Nanobody substitutions at an acidic face of KdpE

The binder covers a largely acidic surface of the transcriptional regulatory protein KdpE, where short strands and their neighbouring loops mix aspartates and glutamates with small nonpolar side chains. The structures and outcomes described here come from a model, so they are plausible predictions that no measurement has checked.

Target sequence: MGDTAAPFALGDLVIDYAQRRVEIADQPVHLTPIEYEMLRVLSLNGGRPLTHEQLLRRVWRVTHSGDPQVVRTHMRRLRRKLGDDADSPRYIFTEPRVGYRMPEAEVVD

Starting nanobody: DVQLVESGGGLVQPGGSLRLSCAASESISGIKRLAWYRQGPGEQRELVAVIVLLSTTRYADSVKGRFTISRDNAKNMVYLLMSNLRPEDTAVYYCNRGDRAPWGQGTQVTVSS

Here is the predicted structure of the unmutated complex.
């Protein structure tokens, strides 16, 4: 269950993978298991866009094509809980016709 | 909100060392991210070092191996130990928990050419 990856930090966002904890400006953010897994997958792949298909496979474990609207609905909820704005994002960027991307963690070599 | 006050800057020769201090007005034990930034003449403010949780540290390439960030929760202090200083390290240094305002007044580090 625990994750050995080093914690992710970007601005006000901190993800403690080992404890499955997410905070914004040092205040806990309550995520559902799906929301947390989506954030975990995006943050561990920082700098790289992930497609709707990749997110469906990794988060929902779909073995064949799922409904991309499921991803969009959960992404909207996740952004809201992080205080992120799709029009002026700090954490999760929409890559048109590709999917979603988080920046790399701060101070990346 | 926690106020962070920087100190310890000064004039130093190339190759020299300084330790910057960041004194917090309240306990920092609950603060998960603390960082040092710097802003050189005519430049944008840049992230120099970050400490996440108790001991996970990351550094900008330009300072890796020369600078060390640390925190002392008992004393409510964050430190930046700078060694082998170079003229390009000349800047005002800022301590912050986030990446946006408010910023403190900073502490000037000047490395003589």
């Amino acid at each position: 269950m625990g994750d050995t990856a080093a914690p992710f930090a970007l601005g006000d966002l901190v993800i403690d993978y080992a404890q499955r904890r997410v905070e914004i400006a040092d205040q806990p953010v309550h995520l559902t298991p799906i929301e947390y897994e989506m954030l975990r997958v995006l943050s561990l792949n920082g700098g790289r866009p992930l497609t709707h298909e990749q997110l469906l496979r990794r988060v929902w474990r779909v073995t064949h094509s799922g409904d991309p609207q499921v991803v969009r609905t959960h992404m909207r909820r996740l952004r809201r809980k992080l205080g992120d704005d799709a029009d002026s994002p700090r954490y999760i960027f929409t890559e048109p016709r590709v999917g979603y991307r988080m920046p790399e963690a701060e101070v990346v070599d | 909100d926690v106020q962070l006050v920087e100190s310890g800057g000064g004039l130093v020769q190339p190759g020299g060392s300084l330790r910057l201090s960041c004194a917090a007005s309240e306990s920092i034990s609950g603060i998960k991210r603390l960082a040092w930034y710097r802003q050189g003449p005519g430049e944008q403010r840049e992230l120099v070092a970050v400490i996440v949780l108790l001991s996970t540290t990351r550094y900008a390439d330009s300072v890796k191996g020369r600078f060390t960030i640390s925190r002392d929760n008992a004393k409510n202090m964050v430190y930046l130990l700078m060694s082998n200083l170079r003229p390009e390290d000349t800047a005002v240094y800022y301590c912050n928990r986030g990446d946006r305002a408010p910023w403190g007044q900073g502490t000037q580090v000047t490395v003589s050419s």

Residues are numbered sequentially along each chain, without an antibody numbering scheme. In the starting complex, binder K32 and R33 in CDR1 form salt bridges with target E23 and E106, while R97 and R100 in CDR3 pair with target D26 and D12. Binder D99 reverses the pattern by pairing with target R90, and CDR2 lies over target P7 and A9. Each variant is compared with the reference, the best design up to that point, which is initially the starting nanobody.

L53→E in CDR2 together with R100→G in CDR3 ranks far worse, and the model cannot place the binder reliably. L53 rests against target P7 and D16, so glutamate would bring negative charge beside an aspartate, while glycine removes the salt bridge from R100 to target D12. Either could be responsible, and neither is kept.

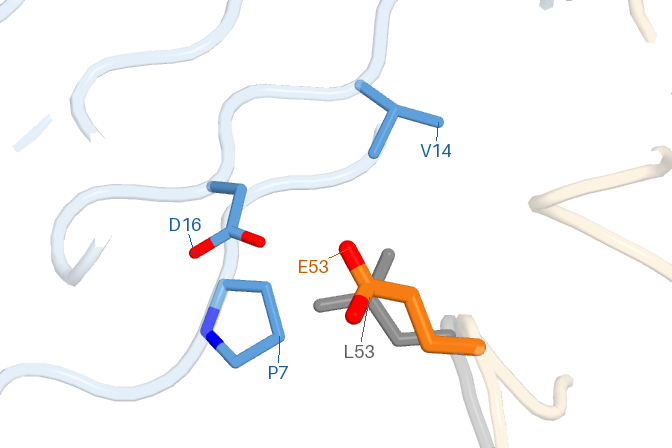
L53→E laid onto the earlier pose near target P7, V14 and D16, with the old side chain gray, the new one orange and target residues blue. Here and below, any dashes link polar atoms that lie close in one sampled model; only those that persist from model to model count as bonds in the text.

Y59→T in CDR2 is predicted to be helpful, and this variant becomes the reference. The tyrosine only grazes target V107, and the threonine only grazes target V108. A smaller side chain may sit more easily beside this loop, but such faint contacts do not explain the gain.

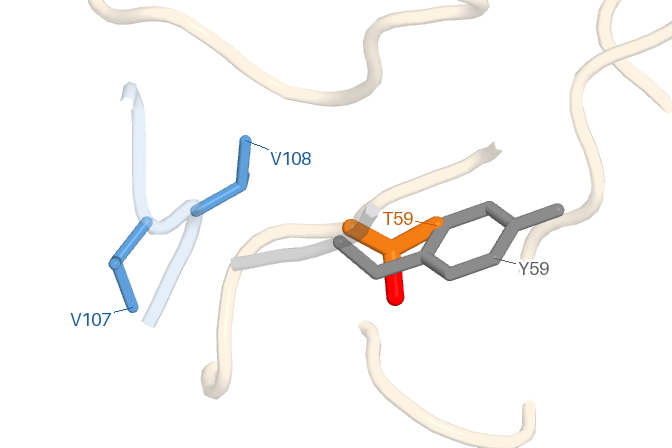
Y59→T with target V107 and V108.

With R58→K in CDR2, predicted affinity is about the same, so the reference stands. The arginine hydrogen-bonds to the backbone of target P7 and leans on V108, whereas the lysine leans on target V107 and lacks that bond. The hydrogen bond therefore appears dispensable, at least while a flexible, positive side chain remains.

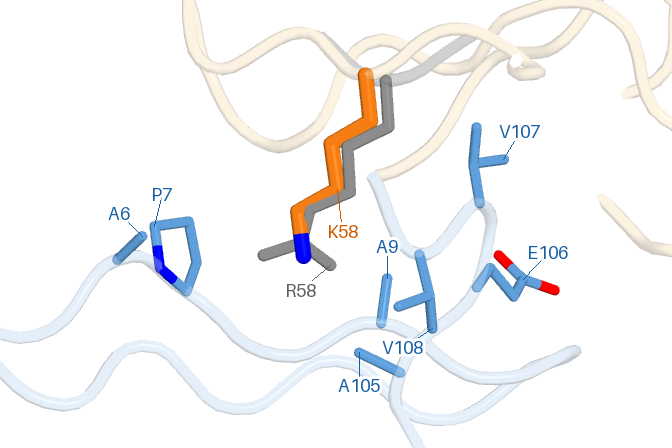
R58→K among target P7, A9, E106, V107 and V108.

G30→Q in CDR1 leaves the ranking essentially unchanged and is not adopted. Both residues have only marginal contact with target D26. Glutamine can donate and accept hydrogen bonds, but here it finds no partner on the target.

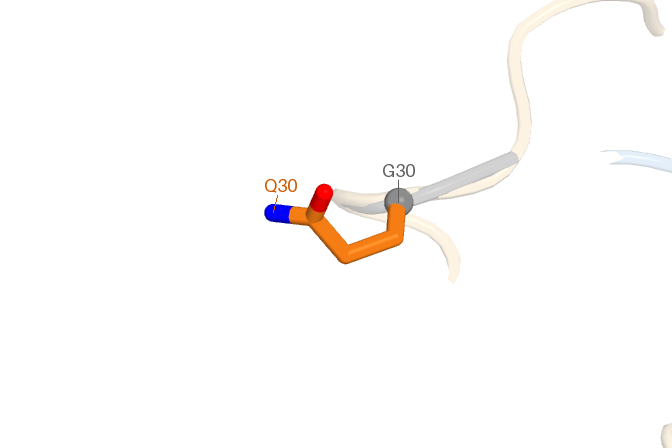
G30→Q, with no target residue near enough to be drawn.

R33→D in CDR1 makes the nanobody far less likely to bind, by the model, and no dependable pose remains. The arginine forms a salt bridge with target E106 and a hydrogen bond to the backbone of target G11. Aspartate cannot donate that bond and would set a negative charge opposite E106, which probably accounts for the loss.

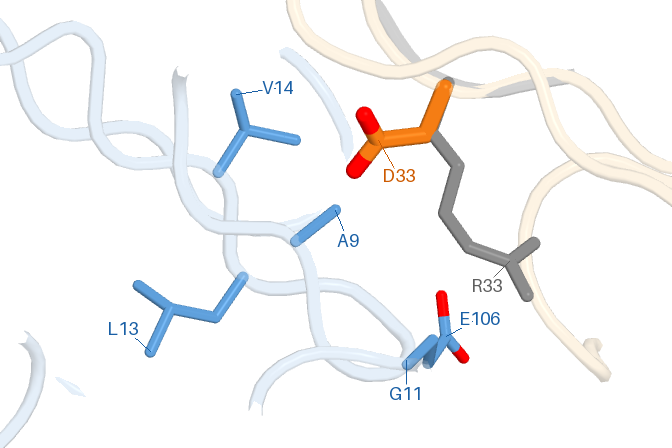
R33→D laid onto the earlier pose, with target A9, G11, V14 and E106.

The pair K32→F in CDR1 and R58→S in CDR2 is predicted to be very harmful, leaving the binder's position uncertain. K32 lies against target V14 and forms a salt bridge with E23, while its backbone hydrogen-bonds to D26. Phenylalanine offers nonpolar surface but no charge, and serine is probably too short for the contacts R58 makes with target P7 and V108. The lost salt bridge is a reasonable suspect, though this variant cannot separate the two substitutions.

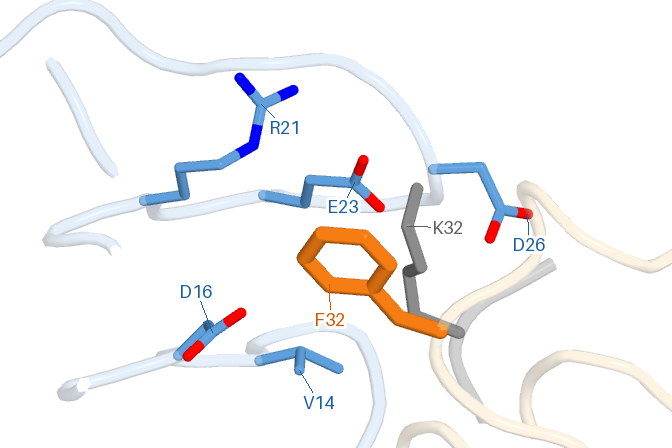
K32→F with target V14, D16, R21, E23 and D26.

Predicted affinity decreases sharply with T56→P in CDR2. The threonine rests on target P7, whereas the proline keeps no consistent contact with the target, and closer contact between binder R97 and target D26 does not compensate. Proline restricts the backbone and has no amide hydrogen, so it may bend this part of the loop away.

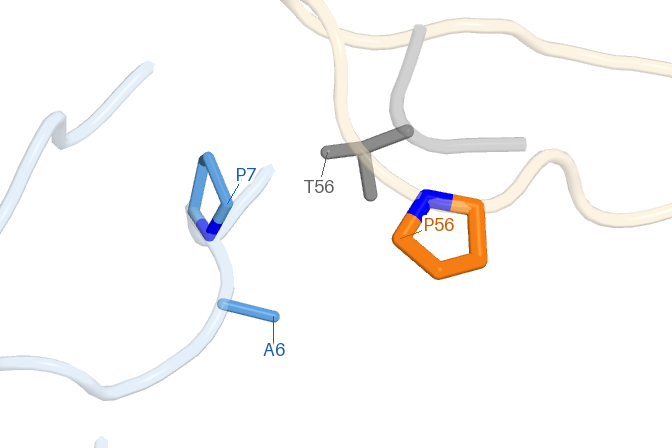
T56→P beside target A6 and P7.

R58→F in CDR2 ranks far worse, and the model no longer settles on a complex. The arginine's contacts with target P7 and V108 might suggest room for a nonpolar group, but acidic E106 is also nearby. Since lysine is tolerated, a likely explanation is that a rigid, bulky ring cannot adapt to this space as a flexible chain can.

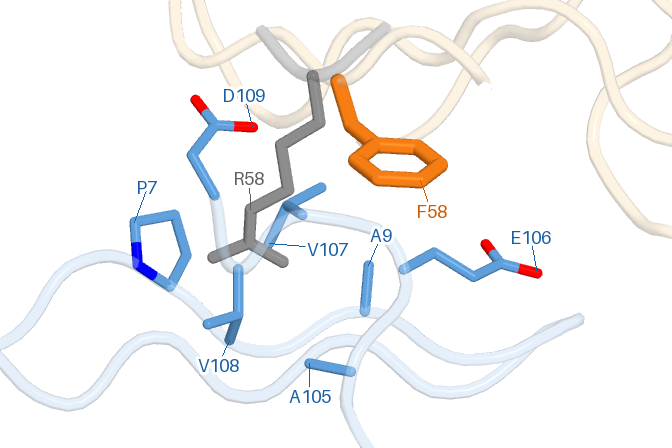
R58→F near target P7, A9 and the stretch from A105 to D109.

Combining L53→P in CDR2 with R97→Y in CDR3 greatly lowers predicted affinity and yields no trustworthy pose. Proline replaces the leucine lying against target P7 and D16 and may distort the loop, while tyrosine cannot reproduce the salt bridge from R97 to target D26. How the damage divides between them is unknown.

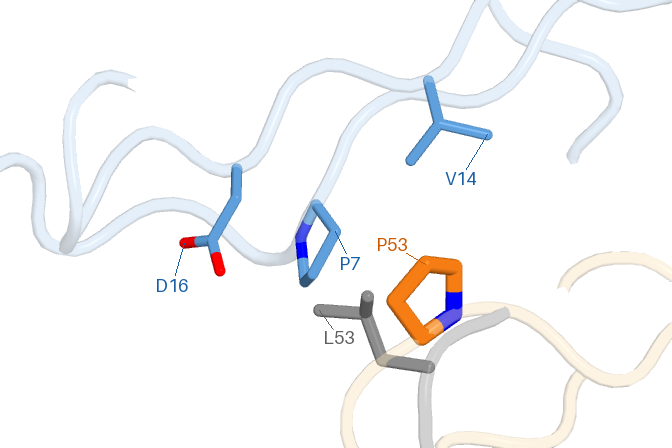
L53→P with target P7, V14 and D16.

R33→K in CDR1 is predicted to be harmful. Lysine retains both the hydrogen bond to target G11 and the salt bridge to target E106, but binder D99 loses its contact with G11 and its salt bridge to target R90. Arginine's longer reach and broad guanidinium group may help hold CDR3 in position, so positive charge alone seems insufficient here.

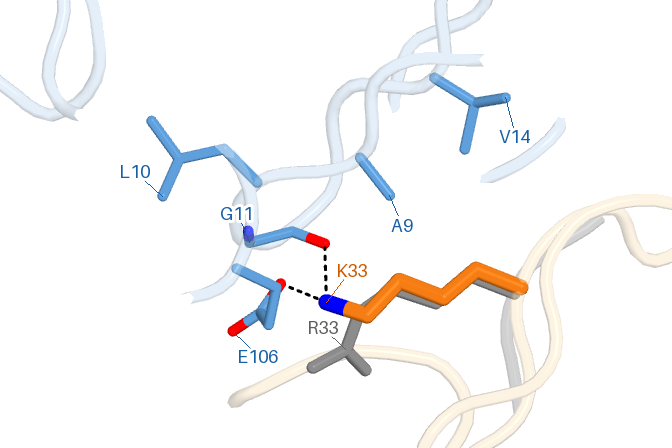
R33→K among target A9, L10, G11, V14 and E106.

For T59→W in CDR2, the model finds binding less likely. Tryptophan, like threonine, only brushes target V108, so its large ring adds no useful packing. The contacts show no cause for the decline, although threonine now outranks both aromatic residues seen at this position.

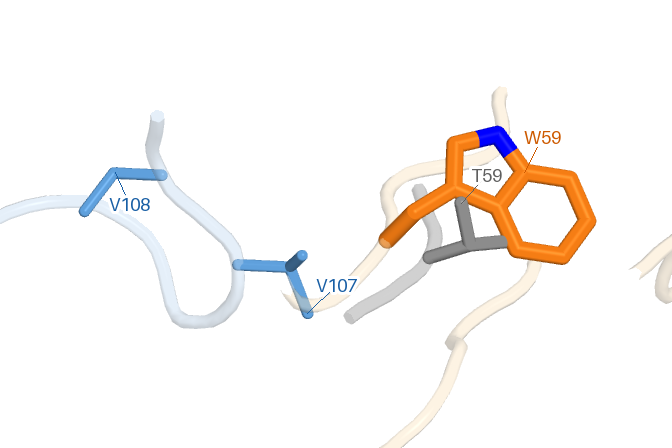
T59→W beside target V107 and V108.

G98→P in CDR3 ranks far below the reference, with no reliable placement of the binder. The glycine hardly meets target D12, but it sits within the run of R97, D99 and R100, all of which form salt bridges. Glycine allows backbone angles that proline forbids, and the loop may need them to present those charges.

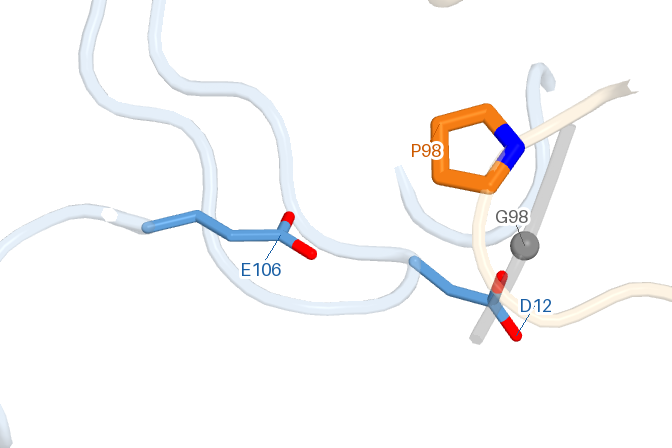
G98→P near target D12 and E106.

Predicted affinity decreases with R97→G in CDR3. The salt bridge to target D26 gives way to a faint contact, and the neighbouring residues rearrange. Binder R33 moves against target A9 and loses its hydrogen bond to G11, while binder D99 gains a backbone hydrogen bond to target D12 but gives up G11 and R90. R97 thus appears to steady the surrounding interface as well as pairing with D26.

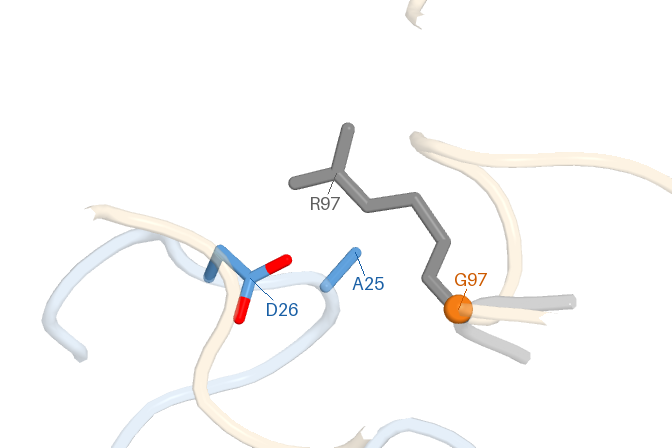
R97→G with target A25 and D26.

L54→E with T56→Y, both in CDR2, ranks better, and both are carried into the reference. Position 54 has no lasting target contact as either leucine or glutamate. The tyrosine covers target A6 as well as P7, where threonine reaches only P7, and aromatic rings generally stack well against proline. Binder V52 also gains contact with target V107, and binder R58 with E106. Among the charges, binder D99 no longer sits close to target E106, though binder K32 approaches the like-charged R21. The tyrosine is the more visible explanation, but neither substitution is tested alone.

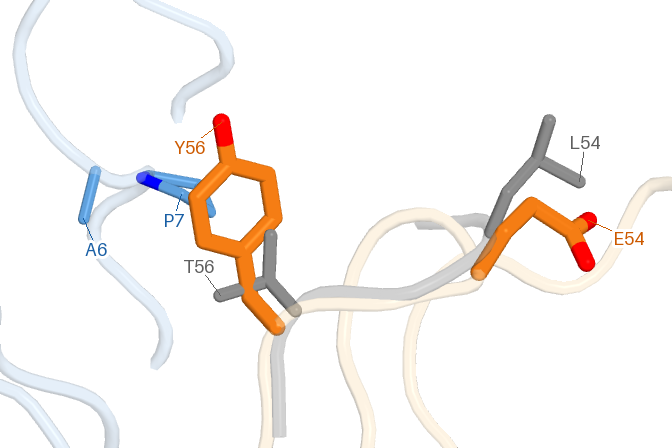
T56→Y and L54→E, with target A6 and P7.

R58→G in CDR2 increases predicted affinity and joins the reference. At this stage the arginine lies against target E106 and V107, without its earlier hydrogen bond to P7, and glycine only skims E106, V107 and V108. Binder K32 also ceases to sit near target R21. Removing the side chain may let the surfaces settle together, which would fit the poor result with rigid phenylalanine and the tolerance of flexible lysine. Glycine is tested only alongside E54 and Y56, so its benefit may depend on them.

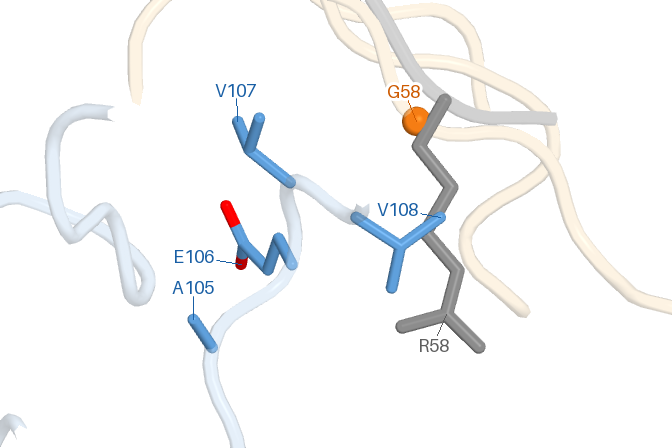
R58→G beside target A105, E106, V107 and V108.

G30→Y in CDR1 is predicted to be harmless but no improvement, and the glycine stays. Tyrosine makes the same slight contact with target D26 as glycine does. Together with the glutamine result, this suggests that a side chain here lies outside the working interface.

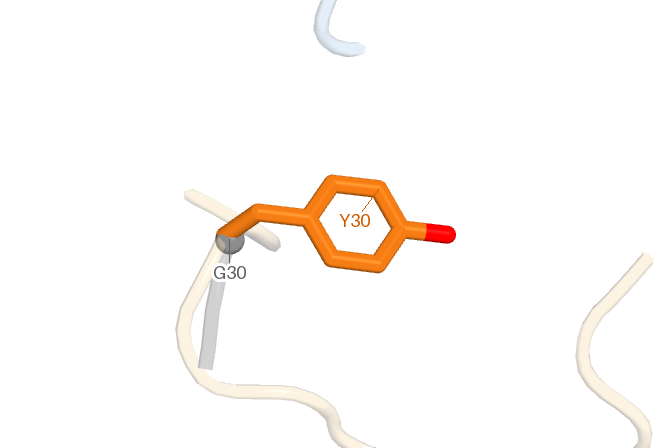
G30→Y, with no target residue within drawing distance.

The variant with V52→I in CDR2 ranks worse. Valine touches target P7, A9 and V107, while isoleucine keeps P7 and A9 but loses V107. The chemistry is nearly identical, so the extra carbon probably disturbs a close fit between these nonpolar residues.

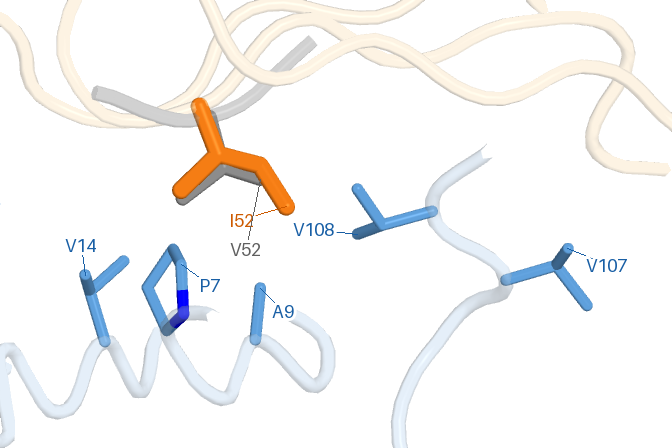
V52→I among target P7, A9, V14, V107 and V108.

G98→K in CDR3 is less likely to bind, by the model. The lysine lies against target D12 without forming a salt bridge, and binder D99 loses its contacts with target G11 and R90. New packing of binder I31 against target D26, and of V52 and L53 against target V14, does not make up the difference. As with proline, replacing this glycine seems to upset the arrangement of the loop.

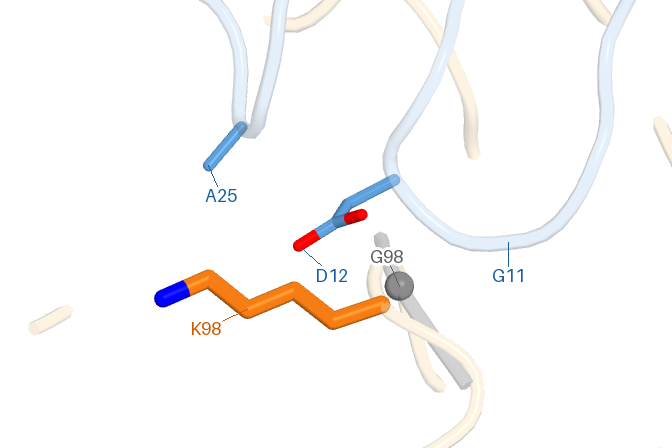
G98→K with target G11, D12 and A25.

R100→V in CDR3 is predicted to be harmful. The arginine forms a salt bridge with target D12 and lies along target R90 despite their like charges, whereas valine scarcely reaches either. Binder D99 again loses G11 and R90. Relieving the repulsion between arginines is apparently worth less than the network of alternating charges that R100 supports.

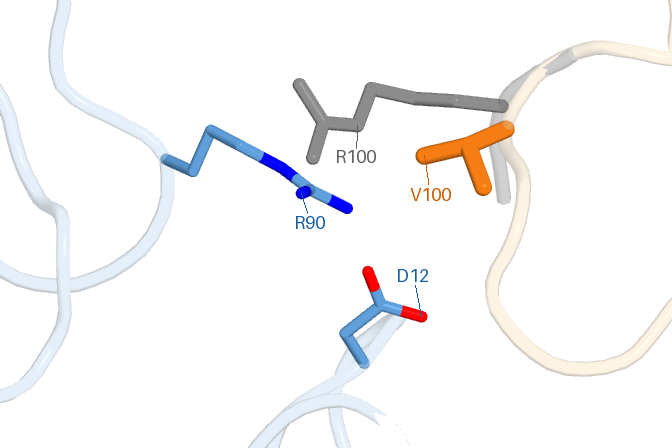
R100→V beside target D12 and R90.

The best design overall carries L54→E, T56→Y, R58→G and Y59→T, all in CDR2. It ranks far better than the starting nanobody, and the model is confident in its interface.

Final nanobody: DVQLVESGGGLVQPGGSLRLSCAASESISGIKRLAWYRQGPGEQRELVAVIVLESYTGTADSVKGRFTISRDNAKNMVYLLMSNLRPEDTAVYYCNRGDRAPWGQGTQVTVSS

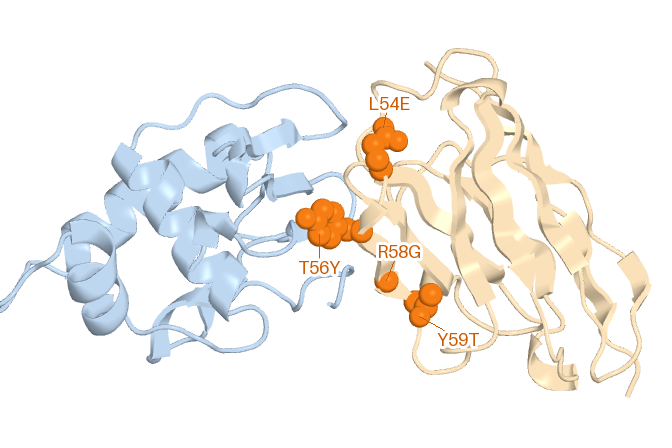
The final complex, with the target pale blue, the binder pale orange and the side chains that differ from the start as orange spheres.

Against this target, the predictions favor positive side chains that reach specific acidic partners: binder K32 to target E23, R33 to E106, R97 to D26 and R100 to D12. Arginine is preferred over lysine at 33, while the case for K32 rests on its contacts and a double substitution. Binder D99 is never varied, but every variant with a defined pose that loses its salt bridge to target R90 ranks worse. Glycine at 98 appears to keep that arrangement possible.

Over the nonpolar patch of target A6, P7, A9 and V107, the predictions favor a close fit, with valine at binder position 52 and the retained leucine at 53, plus tyrosine at 56 in the company of E54. In the final design, framework L47 and CDR2 V50 also rest against target E106. Small residues do best at binder positions 58 and 59, and position 30 tolerates the replacements tried without gaining from them. The model argues against negative charge at 33, proline at 56 or 98, large rings at 58 or 59, and added charge that disturbs existing salt bridges without forming its own.